Researcher: The target is an SCP2 domain-containing protein from Actinomycetota, and the binder is a 93-residue minibinder.

Target sequence, possibly one domain of the protein: MRFLSDEFVSKWGAGDRPALGKGSGLVVIKIDGGPDEKISLTLEFAKGLIVSAYLGSGRGRDLELKIPYELAVELFLRRADPAAEYMKGRLKMSGDMALWLDLLPAWRKLITDGGESKLAGDTTF

Starting binder: SRIVDKKLKRIKNSAKALLKNLEELTLDEIMVLANVIAKAGKEIVEKTSRGRIKEGFKEIVKKIEEALKIEDGEEKKKALIEIIKEAVEVIES

Here is the predicted structure of the unmutated complex.
């Protein structure tokens, strides 16, 4: 399946993973510089669980992230720490600081978890 | 203004949540909060008519910018934690 296709987003969003913090809210991720140029991805969190994932910009976003395509690949492959990338300026953030800070340590802990590597073998970039 | 009050509330809530979970956070994660407070603080200073809040956040922003230059990671972490506590005090006093 193609990275950031509807199929990819659906399967990745439904992936079996620990809760990503305790926050609830709608996160829009804007990804630039890939094969489709500009993509928006929307994730809805309920108490740290992804309950909805789709392409496009969800209405009423609580948090917005802007990342280059290469960083989106690295995050999917669990090879980048979003807090470090924010401090470097490769990741840009606006909106709900509490949701952002709740997600950051949870995502760092996923870096050491091999659970999403199964999709990596089925994914083309 | 409503914008300033909303930013102050978000800073307070985020800072209190972080301060309850310090042992589980990395320096990079604490620096993210500090950077967000500094950026929001600059906007608060620009927009607020409340002198105590304005002067308090001028000092907070300056302290964060100085602390981010500290070379030693543990020293930097301790300094940023104290500044985040000070930001809560400015909001609540």
């Amino acid at each position: 399946m193609r990275f950031l296709s509807d199929e990819f987003v659906s399967k990745w969003g439904a992936g079996d993973r620990p809760a990503l913090g305790k926050g609830s809210g709608l996160v829009v991720i804007k990804i630039d510089g890939g094969p489709d140029e500009k993509i928006s991805l929307t994730l809805e969190f309920a108490k740290g669980l992804i309950v909805s994932a789709y392409l496009g910009s969800g209405r009423g976003r609580d948090l917005e992230l802007k990342i280059p395509y290469e960083l989106a690949v690295e995050l999917f492959l669990r090879r980048a720490d979003p807090a470090a990338e924010y401090m470097k300026g490769r990741l840009k953030m606006s909106g709900d600081m509490a949701l952002w800070l709740d997600l950051l340590p949870a995502w760092r802990k996923l870096i050491t978890d091999g659970g999403e590597s199964k999709l990596a073998g089925d994914t083309t970039f | 203004s409503r914008i300033v009050d909303k930013k102050l509330k978000r800073i307070k809530n985020s800072a209190k949540a972080l301060l309850k979970n310090l042992e589980e956070l990395t320096l990079d994660e604490i620096m993210v909060l500090a950077n967000v407070i500094a950026k929001a603080g600059k906007e608060i200073v620009e927009k607020t008519s409340r002198g105590r809040i304005k002067e308090g956040f001028k000092e907070i922003v300056k302290k964060i910018e100085e602390a981010l230059k500290i070379e030693d990671g543990e020293e930097k972490k301790k300094a940023l934690i104290e500044i985040i506590k000070e930001a809560v005090e400015v909001i609540e006093s």

What is the site like?

Modeller: It is mostly helical, with a hydrophobic patch that includes target Tyr86, Met87, Met97, Trp100, Leu101, Leu104 and Pro105. Charged Asp81, Asp102, Arg108 and Lys109 accompany it. The binder meets it with helix 1, helix 2 and the loop between them. All structures and binding changes here come from a computational model assessing predicted interfaces, not from measurement.

Researcher: Each design is built on and compared with the best so far, the reference. What does p.Ser14Thr in helix 1 do?

Modeller: It is predicted to be neutral, so the reference stays. Binder Ser14 hydrogen-bonds to the backbone of target Ala98, whereas threonine, with its extra methyl, rests against target Leu101. The two interactions may be worth about the same.

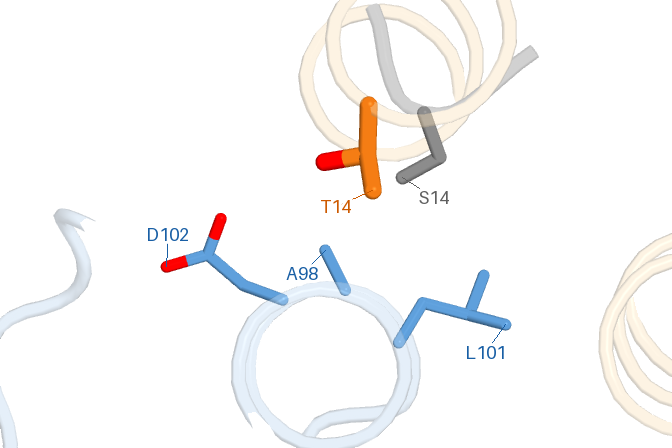
The p.Ser14Thr change near target Ala98, Leu101 and Asp102, with the old binder overlaid on the new pose, the old side chain gray, the new one orange and target residues blue. Each close-up shows one of several predicted models, with close polar atoms joined by dashes; only those that persist from model to model count as bonds in the text.

Researcher: And p.Ile11Asn in helix 1 with p.Met31Ile in helix 2?

Modeller: The pair is expected to reduce affinity greatly. In the reference, binder Ile11 grazes target Met97 and binder Met31 lies against target Met87. The variant cannot be placed reliably, so its contacts are unknown. Added polarity at 11 or a stiffer, branched side chain at 31 could be responsible.

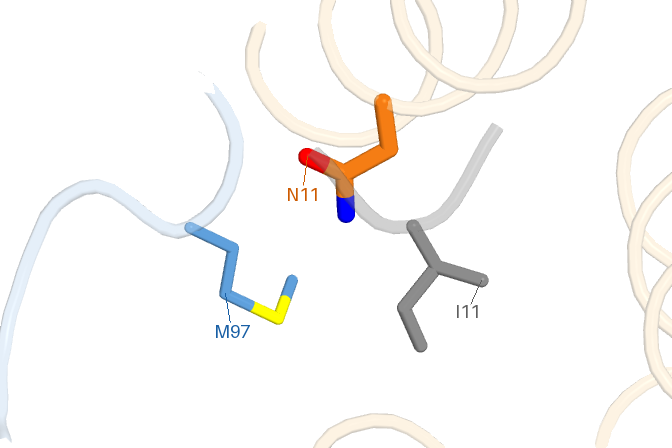
The p.Ile11Asn change near target Met97, with the variant overlaid on the earlier pose.

Researcher: What about p.Leu25Tyr in the loop?

Modeller: It is expected to enhance affinity, and this design becomes the reference. Leucine contacts target Pro105, while tyrosine covers both Pro105 and Leu101. The broad ring probably buries more of the hydrophobic patch.

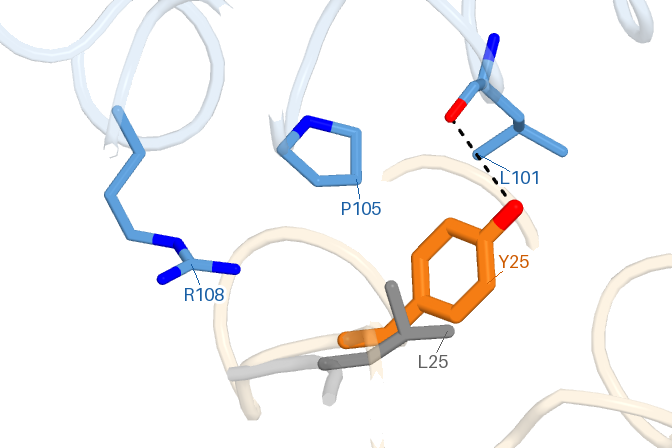
The p.Leu25Tyr change beside target Leu101, Pro105 and Arg108.

Researcher: How does p.Val32Leu in helix 2 fare?

Modeller: It comes out behind in the prediction. Valine nestles among target Ala83, Tyr86, Met87, Trp100 and Leu104. Leucine reaches target Met97 but gives up Met87 and Leu104. Both side chains are hydrophobic, which suggests that size and shape decide the fit.

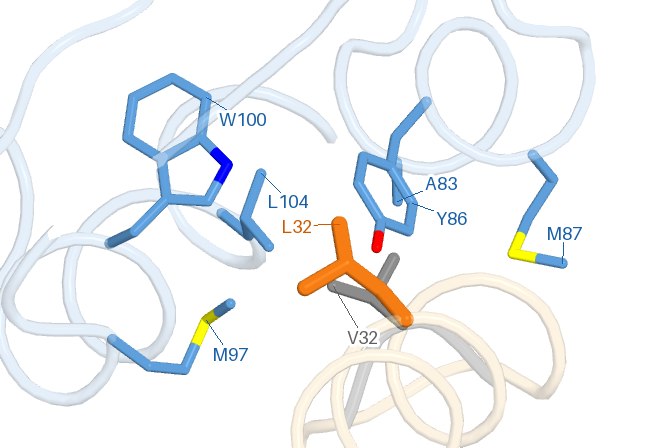
The p.Val32Leu change among target Ala83, Tyr86, Met87, Met97, Trp100 and Leu104.

Researcher: And p.Glu29Asp, on the same helix?

Modeller: It is predicted to destabilize the complex. Both acids form a salt bridge with target Arg108, touch Leu104 and lie near the like-charged Asp81, but aspartate loses target Pro105. Nearby contacts shift too: despite some new packing, binder Glu24 loses its backbone hydrogen bond to target Arg108 and its salt bridge to Lys109. The shorter acid may keep its own bridge at its neighbours' expense.

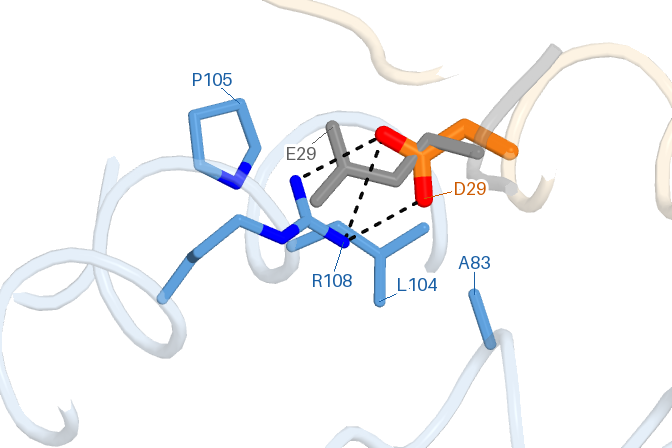
The p.Glu29Asp change with target Ala83, Leu104, Pro105 and Arg108.

Researcher: What happens with p.Tyr25Met plus p.Glu29Asn?

Modeller: This design is expected to be a much weaker binder, and its position on the target is uncertain. It removes both the ring covering target Leu101 and Pro105 and the charge paired with target Arg108. Either loss could matter.

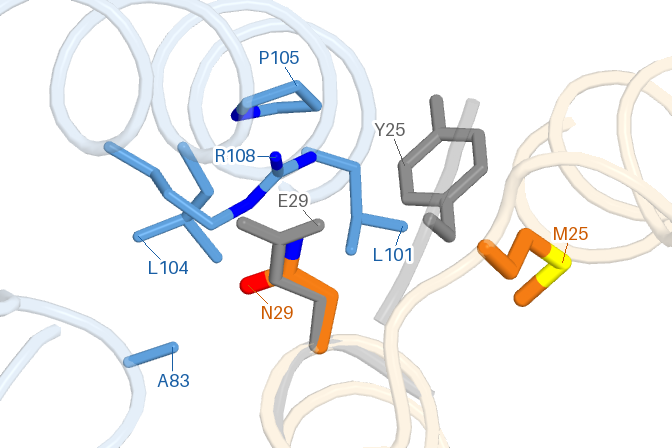
The p.Glu29Asn and p.Tyr25Met changes overlaid on the earlier pose, near target Leu101, Leu104, Pro105 and Arg108.

Researcher: And p.Glu29Gln alone?

Modeller: It is predicted to be strongly deleterious. No dependable pose emerges, but glutamine has roughly glutamate's length without its charge, so the lost salt bridge to target Arg108 is the likely cause. That fits the milder penalty for aspartate, which keeps the bridge.

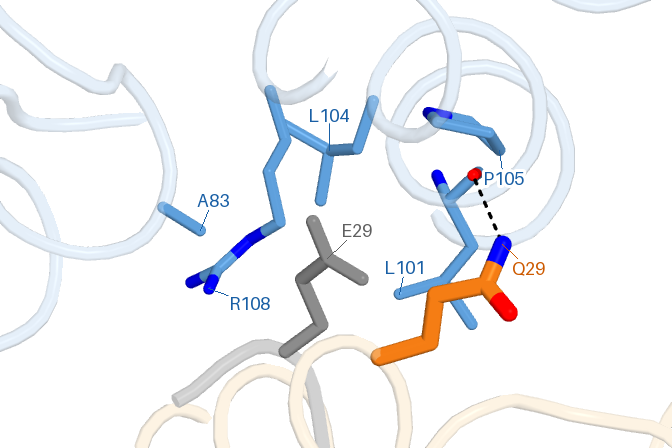
The p.Glu29Gln change near target Leu104, Pro105 and Arg108.

Researcher: What of p.Glu24Asp, at the end of helix 1, with p.Tyr25Gln?

Modeller: Together they are expected to reduce affinity. Binder Asp24 keeps the backbone hydrogen bond to target Arg108 but loses the salt bridge to Lys109. Binder Gln25 only brushes Arg108, giving up tyrosine's contacts with target Leu101 and Pro105. Shorter reach and lost hydrophobic cover may both contribute.

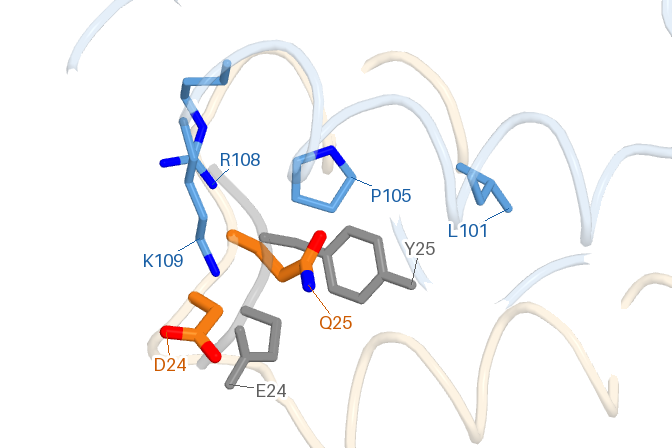
The p.Glu24Asp and p.Tyr25Gln changes with target Leu101, Pro105, Arg108 and Lys109.

Researcher: How about p.Ile11Gly with p.Asp28Val in helix 2?

Modeller: That design comes out behind in the prediction. Binder Val28 keeps aspartate's contacts with target Ala83 and Ala84 and removes a negative charge near target Asp81, which looks helpful. However, binder Gly11 loses a light touch on target Met97, and the bridge from binder Glu24 to target Lys109 disappears. Glycine may also loosen helix 1, though the two effects cannot be separated.

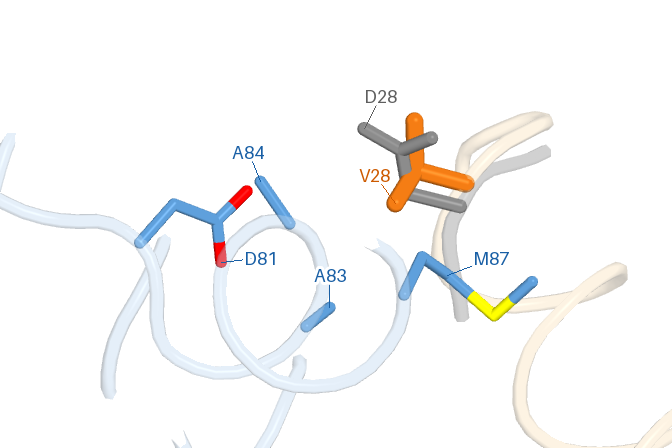
The p.Asp28Val change beside target Asp81, Ala83, Ala84 and Met87.

Researcher: And p.Thr26Gln in the loop with p.Val32Tyr?

Modeller: They are predicted to destabilize the complex severely. Binder Thr26 originally leans on target Arg108, and binder Val32 sits in the hydrophobic patch. The variant has no trustworthy pose. Tyrosine may be too bulky where even leucine is disfavored, but the loop change could share the blame.

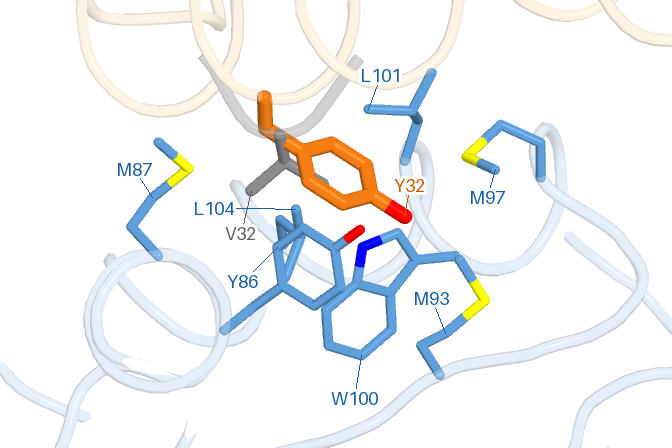
The p.Val32Tyr change among target Tyr86, Met87, Met97, Trp100 and Leu104.

Researcher: What follows from p.Leu18Val in helix 1 and p.Leu33Pro in helix 2?

Modeller: The result is expected to be a weaker binder. Binder Val18 skims target Leu101, where leucine makes no stable contact, and binder Pro33 retains the packing against Leu101. Elsewhere, binder Asp28 loses target Ala84, and binder Val32 trades target Ala83 for Met97. Proline lacks a backbone hydrogen-bond donor and may distort helix 2.

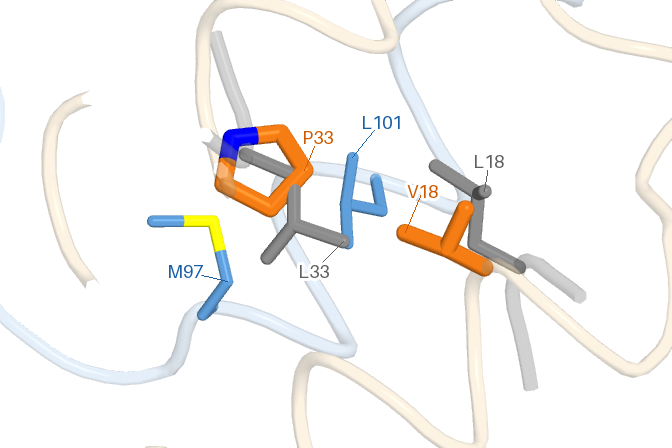
The p.Leu33Pro and p.Leu18Val changes near target Met97 and Leu101.

Researcher: What about p.Ser14Gly and p.Ala17Lys, both in helix 1?

Modeller: They are expected to enhance affinity greatly, and both join Tyr25 in the reference. Binder Ala17 has no lasting contact, but lysine lies along target Ala98, Leu101 and Asp102 and forms a salt bridge with Asp102. Binder Gly14 gives up serine's hydrogen bond to Ala98 and touches the target only lightly, while binder Arg10, Ile11 and Leu18 gain packing on target Gly95, Met97 and Leu101, respectively. Glycine may let the helix settle closer as lysine anchors it, but neither change appears alone.

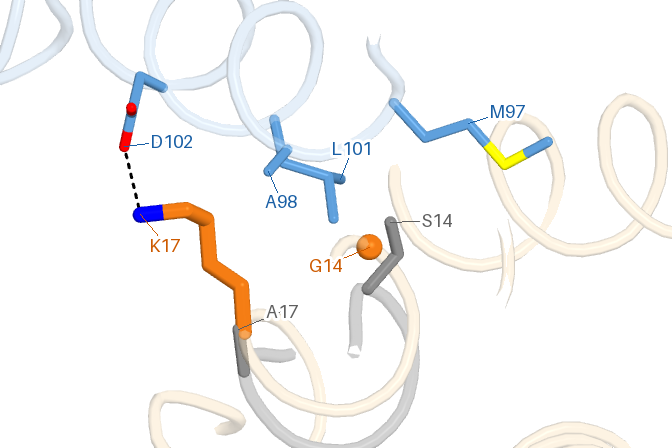
The p.Ser14Gly and p.Ala17Lys changes with target Met97, Ala98, Leu101 and Asp102.

Researcher: And p.Asn13Tyr in helix 1 with p.Asp28Trp?

Modeller: The combination is predicted to be deleterious. Binder Tyr13 turns a glancing contact with target Ala98 into packing, and binder Trp28 meets target Met87 where aspartate grazes Ala83. Binder Lys17, however, loses its packing against target Asp102. The large rings may disturb the existing fit.

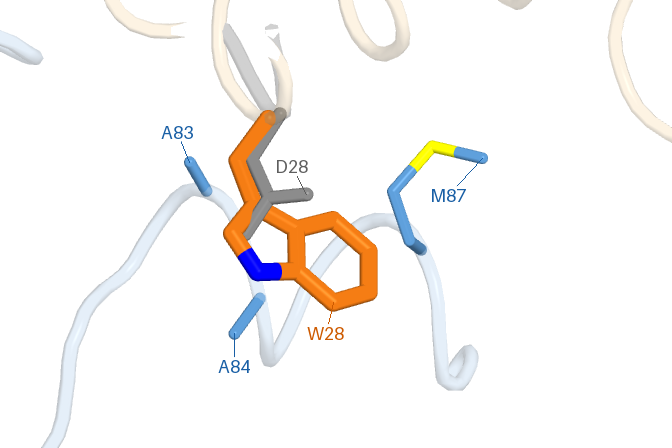
The p.Asp28Trp change beside target Ala83, Ala84 and Met87.

Researcher: How does p.Asn13Phe with p.Tyr25Gln compare?

Modeller: It comes out far behind in the prediction. In this reference, binder Tyr25 covers target Leu101 and Pro105 and also hydrogen-bonds to the Leu101 backbone. Glutamine manages only faint contact with target Pro105 and Arg108. Binder Phe13 gains packing on target Ala98 as binder Lys17 loses it, and binder Leu18 and Val36 lose contacts too. Both changes could contribute.

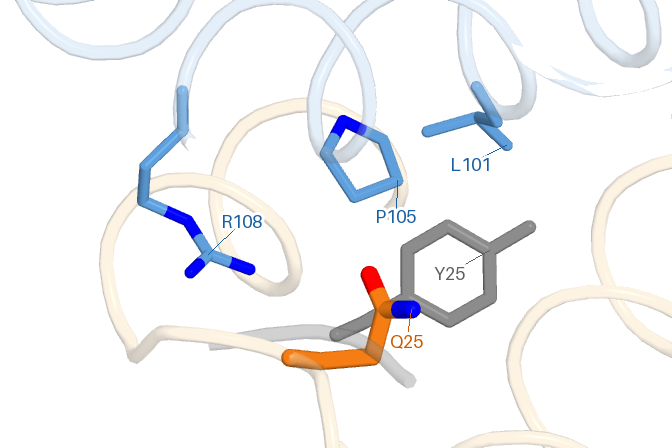
The p.Tyr25Gln change near target Leu101, Pro105 and Arg108.

Researcher: What of p.Asp28Val with p.Val36Leu, both in helix 2?

Modeller: They are predicted to stabilize the complex, and both enter the reference. Binder Val28 sits more fully against target Ala83 than aspartate does. Binder Leu36 keeps valine's partners, target Tyr86, Met93 and Met97, perhaps filling the space better, while binder Val32 loses target Trp100. The contacts do not settle which change supplies the gain.

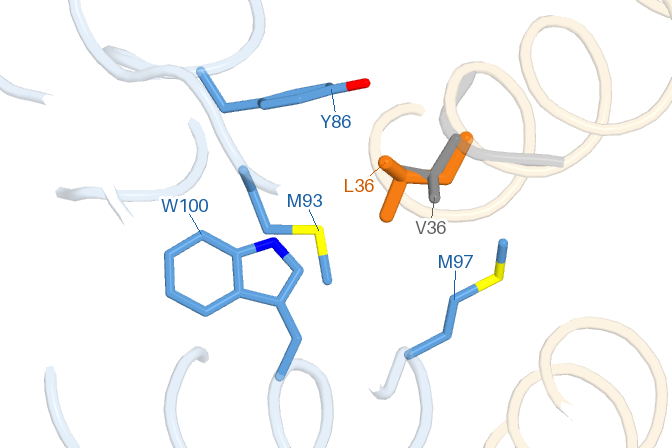
The p.Val36Leu change among target Tyr86, Met93, Met97 and Trp100.

Researcher: And p.Arg10Phe in helix 1 with p.Tyr25Met?

Modeller: This pair is expected to reduce affinity, so the reference stays. Binder Phe10 extends arginine's contact with target Gly95 to Asp96 and Met97. Binder Met25, though, loses tyrosine's hydrogen bond and scarcely reaches target Leu101 and Pro105. That loss plausibly outweighs the added packing.

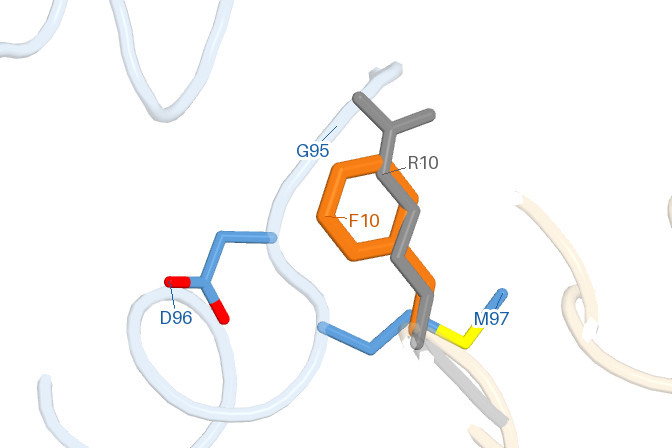
The p.Arg10Phe change beside target Gly95, Asp96 and Met97.

Researcher: Which design is best overall?

Modeller: The one carrying p.Ser14Gly, p.Ala17Lys, p.Leu25Tyr, p.Asp28Val and p.Val36Leu. It is expected to be a much stronger binder than the start, and its interface is predicted with confidence.

Its sequence: SRIVDKKLKRIKNGAKKLLKNLEEYTLVEIMVLANLIAKAGKEIVEKTSRGRIKEGFKEIVKKIEEALKIEDGEEKKKALIEIIKEAVEVIES

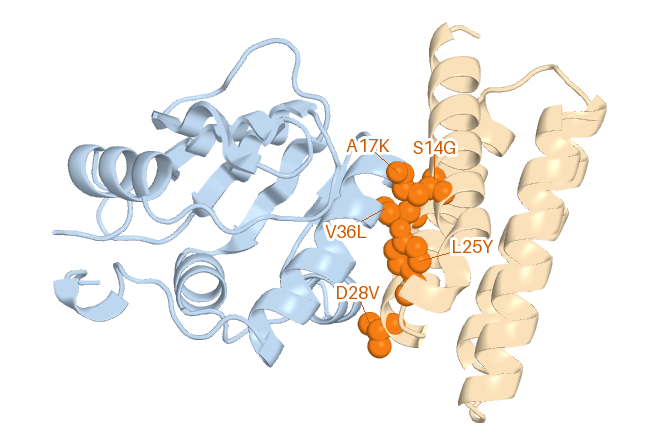
The whole final complex, with the target pale blue, the binder pale orange and side chains that differ from the start as orange spheres.

Researcher: So what does this target want from a binder?

Modeller: Single changes give the clearest guidance. The predictions favor tyrosine at binder position 25, covering target Leu101 and Pro105; glutamate at 29, with the charge for target Arg108 and the length to reach Pro105; and compact valine at 32 in the hydrophobic patch.

On evidence from pairs, they also favor glycine at binder position 14 with lysine at 17, facing target Asp102, and aliphatic valine and leucine at 28 and 36. The modelled interface retains binder Glu24 bridging to target Lys109 and binder Asn35 hydrogen-bonding to target Tyr86.

The predictions argue against shortening or neutralizing binder Glu29 and enlarging Val32. Less certainly, because those changes come in pairs, they disfavor removing the ring at 25, replacing Ile11 with glycine or asparagine, putting proline in helix 2, and adding bulky aromatics at 13 or 28.